User: The site on cyanovirin-N is mostly strand, with backbone groups and hydrophobic side chains lying beside several acids and an arginine. How can an antibody Fv cover the greasy parts while satisfying the polar ones?

Target: MSFSQSSEDIRMEGPVLHARCRDEEGNWHHSSLNLNDFLGNNDGRLDPEGSNFFETCSGCGMNGSSIIAVLRQVDGSYDEVVMDLDQLIGNDNGRLVRA

Starting Fv: VH: QVQLQHSGGGLEQPGGSLRISCAASGFDIKYEVMSWVRQAPGKGLQWVSTINSGGGSTHYADSVRGRFTVSRDTSKNMVYLQMNSLRVEDTALYYCVKLDYGSDFWGQGTLVTVSS VL: DIQMTQSPATLSVSPGETVTLSCRASQSIRLLLAWYRHKAGQAPMILVSGATNRASGAPARFSGSGYGTEFTLTITSLQSEDFAVYYCLQLSPSSRTFGQGTKVEVK

The predicted pose of the binder on its target:
Amino acid sequence: MSFSQSSEDIRMEGPVLHARCRDEEGNWHHSSLNLNDFLGNNDGRLDPEGSNFFETCSGCGMNGSSIIAVLRQVDGSYDEVVMDLDQLIGNDNGRLVRA
Amino acid sequence: QVQLQHSGGGLEQPGGSLRISCAASGFDIKYEVMSWVRQAPGKGLQWVSTINSGGGSTHYADSVRGRFTVSRDTSKNMVYLQMNSLRVEDTALYYCVKLDYGSDFWGQGTLVTVSS
Amino acid sequence: DIQMTQSPATLSVSPGETVTLSCRASQSIRLLLAWYRHKAGQAPMILVSGATNRASGAPARFSGSGYGTEFTLTITSLQSEDFAVYYCLQLSPSSRTFGQGTKVEVK
């Protein structure tokens, strides 16, 4: 089950993803995961092979399971990018983890 | 410390030309987005033009497109605005601005007056 | 060019009040919006970037929200330095547009 199907109140605070995640027994836990640790900015694209995307991000938020981020491109301009996090993020018994 | 030193302002007639410039110190404009913003007397802020880093692509407000040209000399750390076919409505205090994600720096501005 | 419309044009308030300023775009600008405070005789100060991200150095009493065409700046517990003109700015890769400004003045 994707983290988005087993979690609610999904939001960003800076680079940190927050959610209330359901464990295997049906209990709810607040969990967070710092996306700076494993998302980078590659010419205005979120890069799951990089890190520290927020250093060149002017703002971000969530739309469903997708992060929306405003990222700096190589020419210095900023534009919005969208990435679905369900393939990258999981819920391990009430805890957000990288999948 | 970051500084943006303006020069080249003054009085021109409608249809005339003027070049204003901005000397940057404390950072390298090669890696920064630099913009011109103006404020007409009693009016709000108006973006005029931008020169991006990396290749230096240029962008203009509709009101100045085709009349104004932004350029830079990265070896001298200078930004320029060439203003042609000046109109009375171009009268304003012109700011050179280092625009970046959350870290803007504004110069003191230079006055351009266009009147007959 | 995208038009940015701010409301109200002028807001008269007392220190310590909480206020909300509005900005509307003529078409969707997604999250590509910044807020500035401009005090007379000083350079404009960025307060919010990416519609919702408080800029480095901006006081914690400032917060932004919105997406698409409707945006707000909220100032809690107004301080004396907050009596100023506030601008929203749309920032796309190829264009920028300031709103006309909202003047916040002491009642």

Reply: All structures and binding effects here are inferred by computation, not observed. HC and LC mark the binder's heavy and light chains, each numbered sequentially.

Initially, LC Leu31 and Leu32 cover target Val70, while LC Ser49 and Gly50 hydrogen-bond to the backbone of target Ser58. Salt bridges join LC Arg30 to target Asp79 and HC Asp100 to target Arg72.

User: What verdict would you give HC N52E and Y101G with LC G50T?

Reply: Unfavourable; predicted binding goes down. HC Asn52 originally hydrogen-bonds to target Asp75, HC Tyr101 rests against target Ser58 and Tyr78, and LC Gly50 pairs with the target backbone. The variant has no reliable pose, so acid repulsion, lost aromatic packing and crowding are only possible causes.

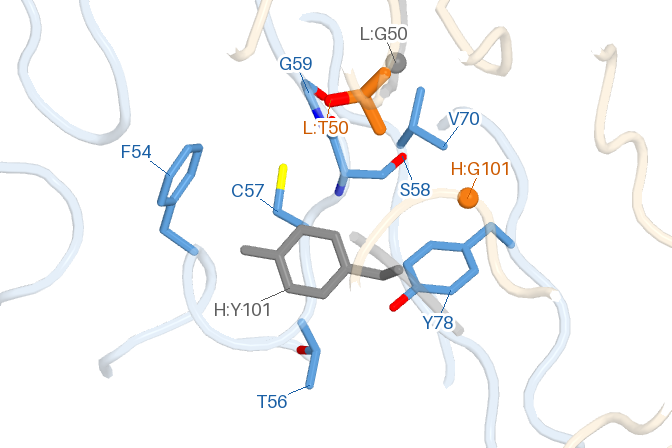
LC G50T and HC Y101G are overlaid on the earlier pose near target Ser58 and Tyr78, with old side chains gray, new ones orange and target residues blue. Dashes in these pictures mark polar contacts in a single prediction; some don't hold up in repeat predictions, and the text doesn't count them.

User: What would you expect from HC V33M and Y101F with LC L91F?

Reply: Expect weaker binding, likely. In the starting design, HC Val33 sits against target Gly76, and target Tyr78 meets HC Tyr101 while only grazing LC Leu91. The new contacts are too uncertain to explain the loss.

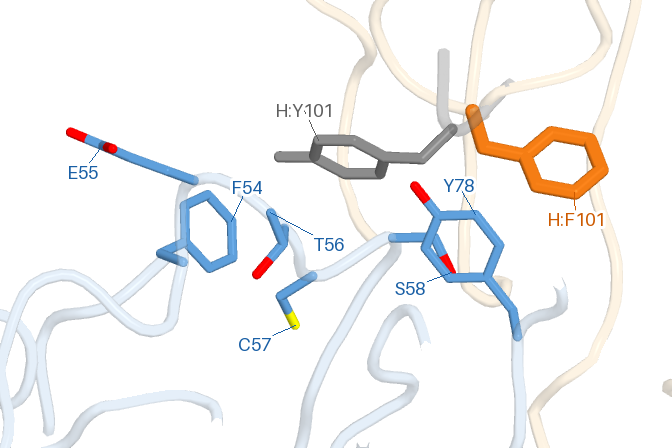
HC Y101F is shown near target Ser58 and Tyr78.

User: Do HC Y101F and LC L91F alone strengthen or weaken the complex?

Reply: They strengthen it in the predictions, and this becomes the running best. HC Phe101 keeps the packing on target Tyr78, though not on Ser58, and LC Phe91 in CDR-L3 now lies against target Val70 and Tyr78. Better hydrophobic coverage may explain the pair's gain. The previous variant differs only by HC V33M, so methionine is harmful there, perhaps because it is too long.

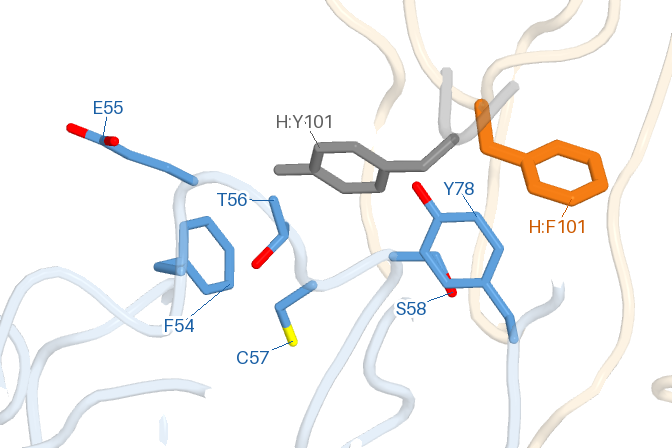
HC Y101F appears with target Phe54, Ser58 and Tyr78.

User: What is your verdict on HC G56D with LC N53R?

Reply: Strongly unfavourable; computed binding drops sharply. LC Asn53 touches target Gly59, whereas arginine hydrogen-bonds to the backbone of target Phe54 and Cys57. HC position 56 has no stable contact before or after. These contacts don't explain the loss, although an added acid might be repelled by this acidic site.

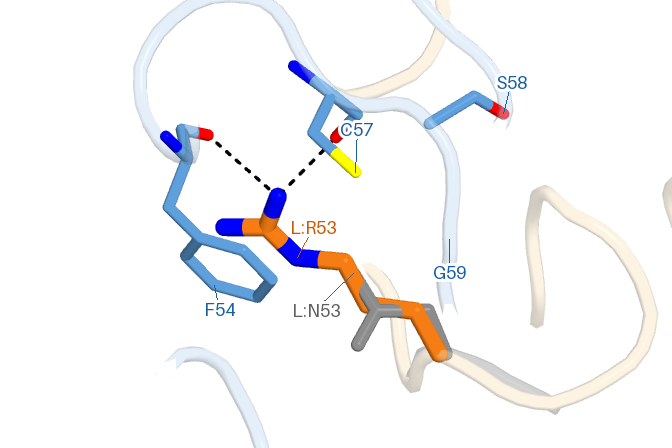
LC N53R is shown with target Phe54, Cys57, Ser58 and Gly59.

User: What should I expect from LC R30N and L32F?

Reply: Expect much weaker binding. LC Arg30 pairs with target Asp79 and leans on Glu80, while LC Leu32 fits against target Val70 and Asp79. No dependable pose emerges. Asparagine cannot form the salt bridge and phenylalanine may be too bulky, but their effects are not separated.

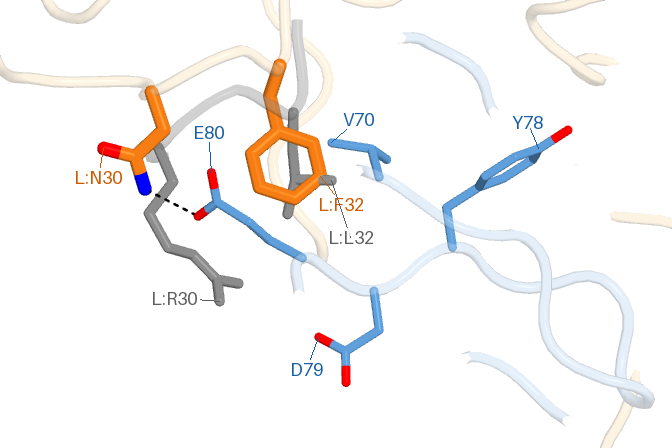
LC L32F and R30N appear near target Val70, Asp79 and Glu80.

User: Do LC S49Y and F91L strengthen or weaken the complex?

Reply: They greatly weaken the modelled complex, leaving its arrangement uncertain. LC Ser49, a framework residue, hydrogen-bonds to the backbone of target Ser58, where a tyrosine ring may not fit. LC F91L also removes the ring covering target Val70 and Tyr78.

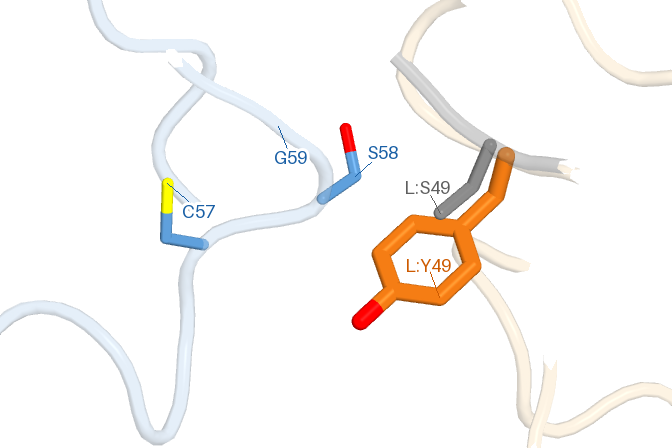
LC S49Y is overlaid on the earlier pose beside target Cys57, Ser58 and Gly59.

User: How would you judge HC V33L and N52Y with LC R30L?

Reply: Very unfavourable; predicted binding falls steeply. HC Val33 and Asn52 lie against target Gly76 and Asp75 respectively, and LC Arg30 pairs with target Asp79. The variant cannot be placed reliably. Larger side chains might crowd that turn of the target, and leucine has no charge for the salt bridge.

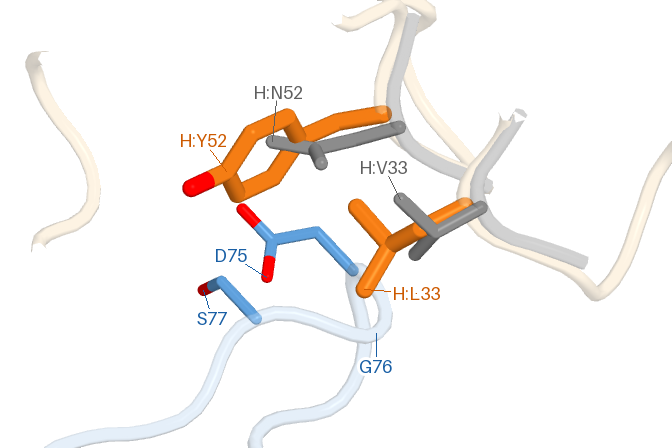
HC V33L and N52Y are overlaid on the earlier pose near target Asp75, Gly76 and Ser77.

User: What would you expect of HC F101D with LC G50S?

Reply: Expect weaker binding, likely. HC Asp101 still touches target Tyr78. LC Ser50 trades glycine's backbone pairing for other hydrogen bonds to target Ser58 and Gly59, while LC Leu31 loses contact with target Cys60. The new bonds may not repay disturbed packing and a charge where a ring sat.

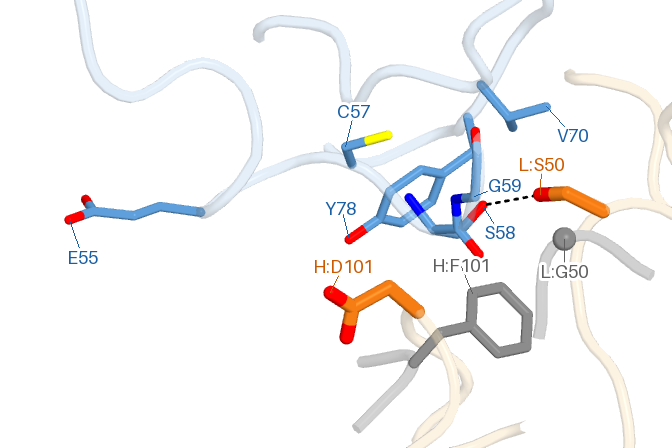
LC G50S and HC F101D appear with target Ser58, Gly59 and Tyr78.

User: Does HC N52H with LC L32K and T52Y strengthen or weaken the complex?

Reply: It is predicted to weaken it severely. In the running best, HC Asn52 meets target Asp75, LC Leu32 covers target Val70 and Asp79, and LC Thr52 brushes target Cys60. The new contacts are unresolved. Burying lysine against valine could be costly even with an acid nearby.

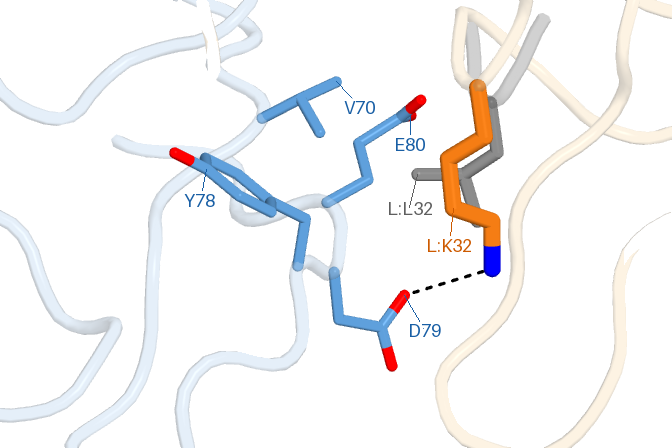
LC L32K is shown near target Val70 and Asp79.

User: What verdict goes to HC Y31R and F101W with LC L32A?

Reply: Unfavourable; computed binding goes far down, with no trustworthy pose. HC Tyr31 hydrogen-bonds through its backbone to target Arg72, which might repel another arginine. Tryptophan enlarges the ring beside target Tyr78, and alanine probably leaves target Val70 less covered. Any of these could contribute.

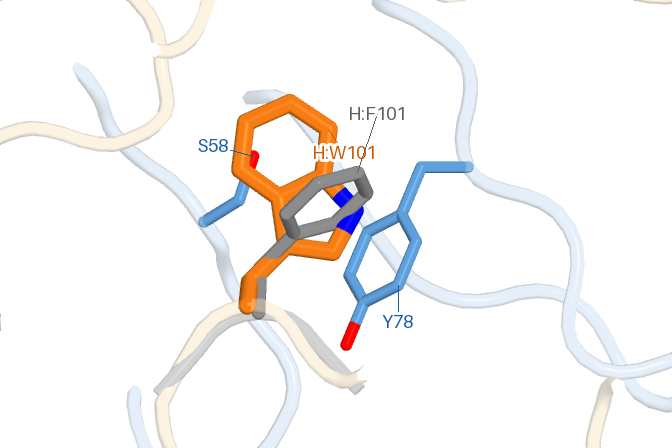
HC F101W is overlaid on the earlier pose beside target Ser58 and Tyr78.

User: What would you expect from HC N52H and S53A with LC N53R?

Reply: Expect stronger binding, probably, and all three join the running best. HC His52 adds a hydrogen bond to target Asp75, which asparagine merely touched in the previous running best. HC Ala53 gives up serine's side-chain bonds but keeps its backbone bond to that aspartate.

LC Arg53 leaves target Gly59 to hydrogen-bond with the backbone of target Phe54 and Cys57 and lie along Phe54 and Ser58. Arginine's reach and donor groups suit exposed carbonyls. However, the same contacts accompanied a large loss alongside HC G56D, so they cannot take sole credit.

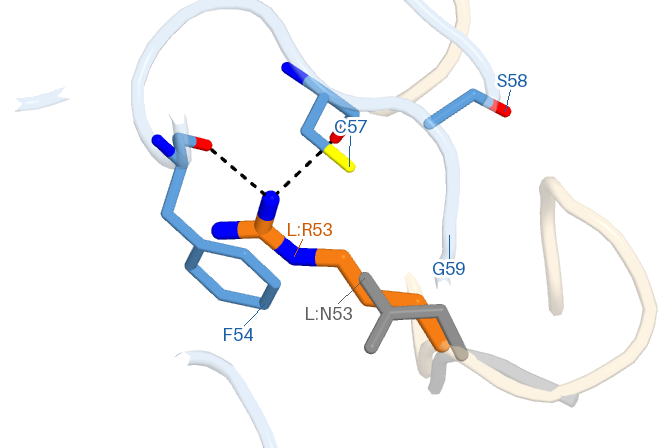
LC N53R appears beside target Phe54, Cys57 and Ser58.

User: Do HC Y31R and LC L31Q strengthen or weaken the complex?

Reply: They weaken it greatly in the predictions, and no clear pose remains. LC Leu31 nestles among target Cys60, Ile68 and Val70, a hydrophobic patch that probably suits glutamine poorly. HC Y31R again brings positive charge near target Arg72, so the cause is ambiguous.

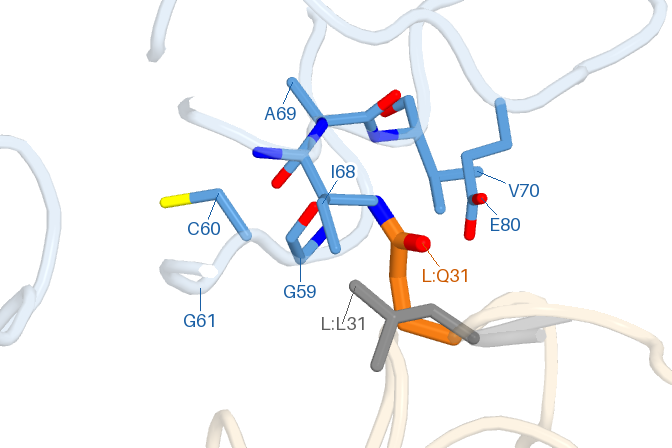
LC L31Q is overlaid on the earlier pose among target Cys60, Ile68 and Val70.

User: Your verdict on HC V33Q and D100L with LC F91L?

Reply: Strongly unfavourable; predicted binding plunges. The variant changes the residue against target Gly76, removes the carboxylate that hydrogen-bonds to target Tyr78, and removes a ring packed against that tyrosine. Its contacts are uncertain, but losing both polar and nonpolar partners for the tyrosine plausibly hurts.

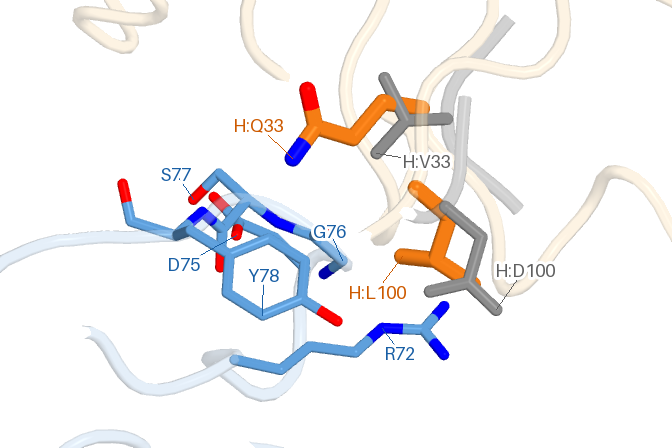
HC V33Q and D100L are overlaid on the earlier pose near target Arg72, Gly76 and Tyr78.

User: What should I expect from HC G55T, L99T and G102P?

Reply: Expect stronger binding, probably; this becomes the running best. None of the original residues holds a steady contact. Afterwards HC Thr55 still has none, HC Thr99 grazes target Gly76, and HC Pro102 skims target Cys57 and Ser58.

Elsewhere, HC Asp100 regains its salt bridge to target Arg72, HC Val33 reaches target Ser77, and LC Thr52 hydrogen-bonds to the backbone of target Cys60. HC His52 and Ala53 lose their packing on target Asp75, and the alanine loses its backbone bond too. The benefit seems indirect, perhaps through reshaping or stiffening CDR-H3.

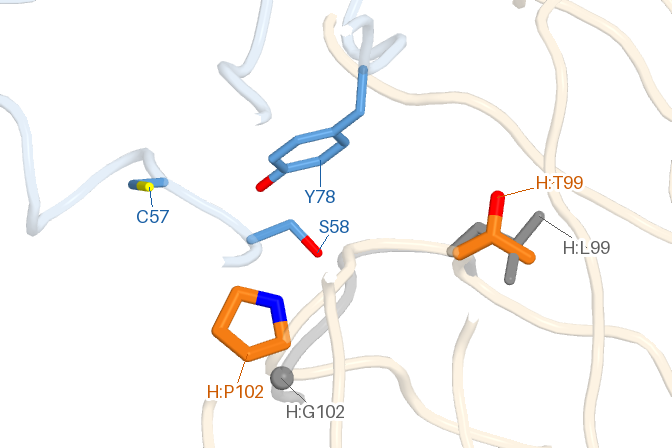
HC G102P and L99T are shown with target Cys57, Ser58 and Tyr78.

User: Does HC F101I with LC G50A and F91I strengthen or weaken the complex?

Reply: It weakens the computed complex sharply. By now HC Phe101 only brushes the target, but LC Phe91 covers target Val70 and Tyr78, and LC Gly50 bonds through its backbone to target Ser58. With no reliable pose, lost ring packing and crowding by alanine's methyl remain guesses.

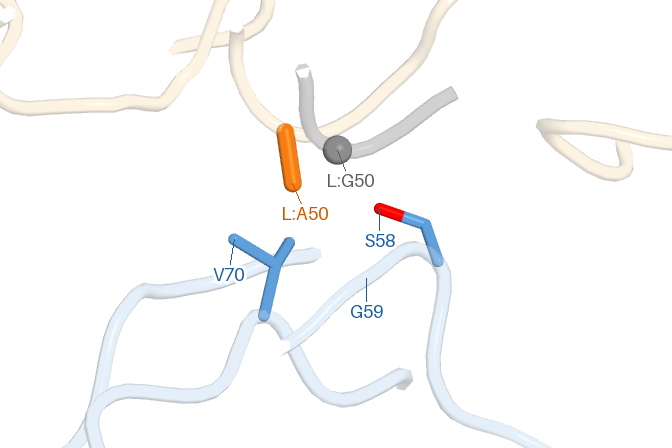
LC G50A appears near target Ser58, Gly59 and Val70.

User: What verdict would you give HC V33Q and D100E with LC P93K?

Reply: Neutral; predicted binding is about flat, so the running best stays. HC Gln33 adds a hydrogen bond to the backbone of target Gly76 but leaves Ser77. LC Lys93 forms a salt bridge with target Asp75, whereas proline only grazed target Asp79. HC Glu100 loses aspartate's bonds to target Arg72 and Tyr78, and HC His52 loses its bond to target Asp75 as HC Ala53 regains one. Gains and losses may cancel.

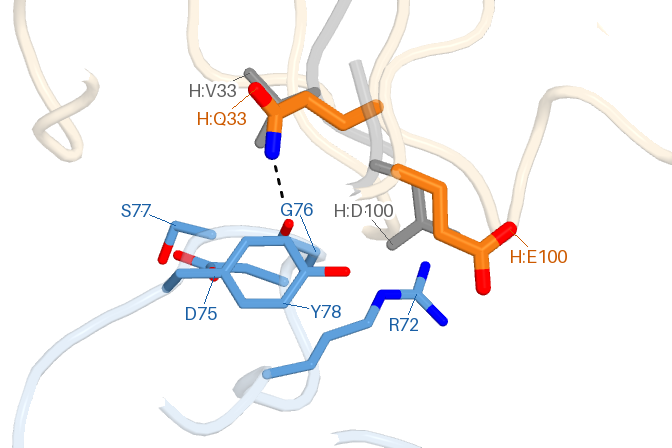
HC V33Q and D100E are shown with target Arg72, Gly76 and Tyr78.

User: What would you expect from HC T99V and P102V with LC L31W?

Reply: Expect far weaker binding. The new contacts cannot be assigned, but tryptophan may overfill the space LC Leu31 occupies against target Cys60, Ile68 and Val70. HC Thr99 and Pro102 touch the target only lightly, yet replacing them could alter the loop's shape.

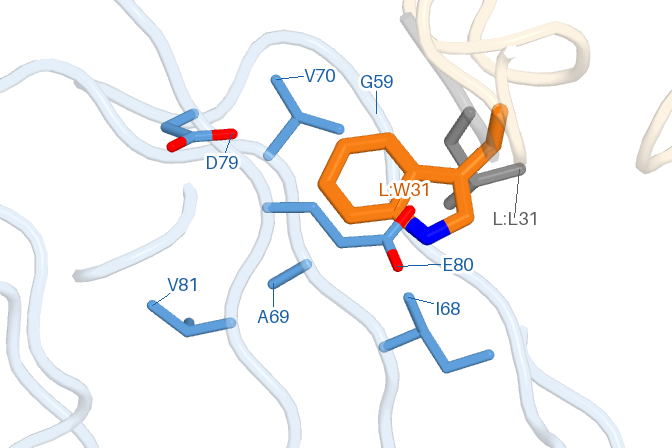
LC L31W is overlaid on the earlier pose near target Ile68, Val70 and Glu80.

User: Which design is best overall?

Reply: The one carrying HC N52H, S53A, G55T, L99T, Y101F and G102P with LC N53R and L91F. It is predicted to bind far better than the start, with a confidently modelled interface.

Final Fv: VH: QVQLQHSGGGLEQPGGSLRISCAASGFDIKYEVMSWVRQAPGKGLQWVSTIHAGTGSTHYADSVRGRFTVSRDTSKNMVYLQMNSLRVEDTALYYCVKTDFPSDFWGQGTLVTVSS VL: DIQMTQSPATLSVSPGETVTLSCRASQSIRLLLAWYRHKAGQAPMILVSGATRRASGAPARFSGSGYGTEFTLTITSLQSEDFAVYYCLQFSPSSRTFGQGTKVEVK

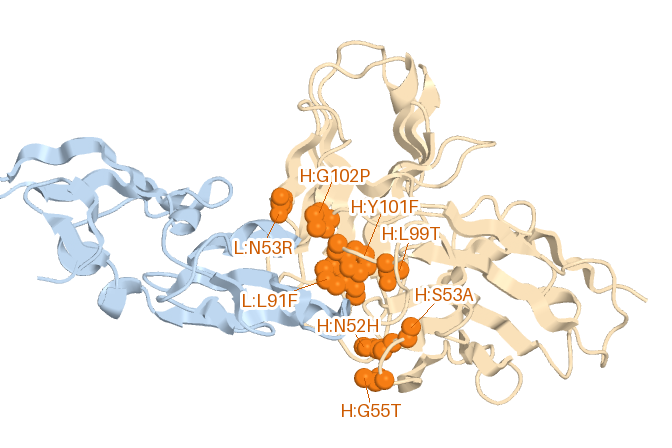
The final complex shows the target in pale blue, the binder in pale orange and the substituted side chains as orange spheres.

User: What does this target want from a binder?

Reply: The predictions favour fitted hydrophobic side chains: LC Leu31 and Leu32 around target Val70, and LC Phe91 spanning target Val70 and Tyr78, with HC Phe101 nearby. They favour complementary charges, with LC Arg30 at target Asp79 and the short acid HC Asp100 at target Arg72, plus a hydrogen-bonding HC His52 at target Asp75. Along the target backbone around Ser58, they favour small LC Ser49 and Gly50 and the long-reaching LC Arg53. HC Thr99 and Pro102 may support the fit indirectly.

They argue against methionine at HC position 33. Less certainly, because substitutions came in groups, they disfavour extra bulk at LC positions 49 and 50, polar or oversized replacements for the two leucines, removing the LC Phe91 ring or the LC Arg30 charge, and placing like charges together.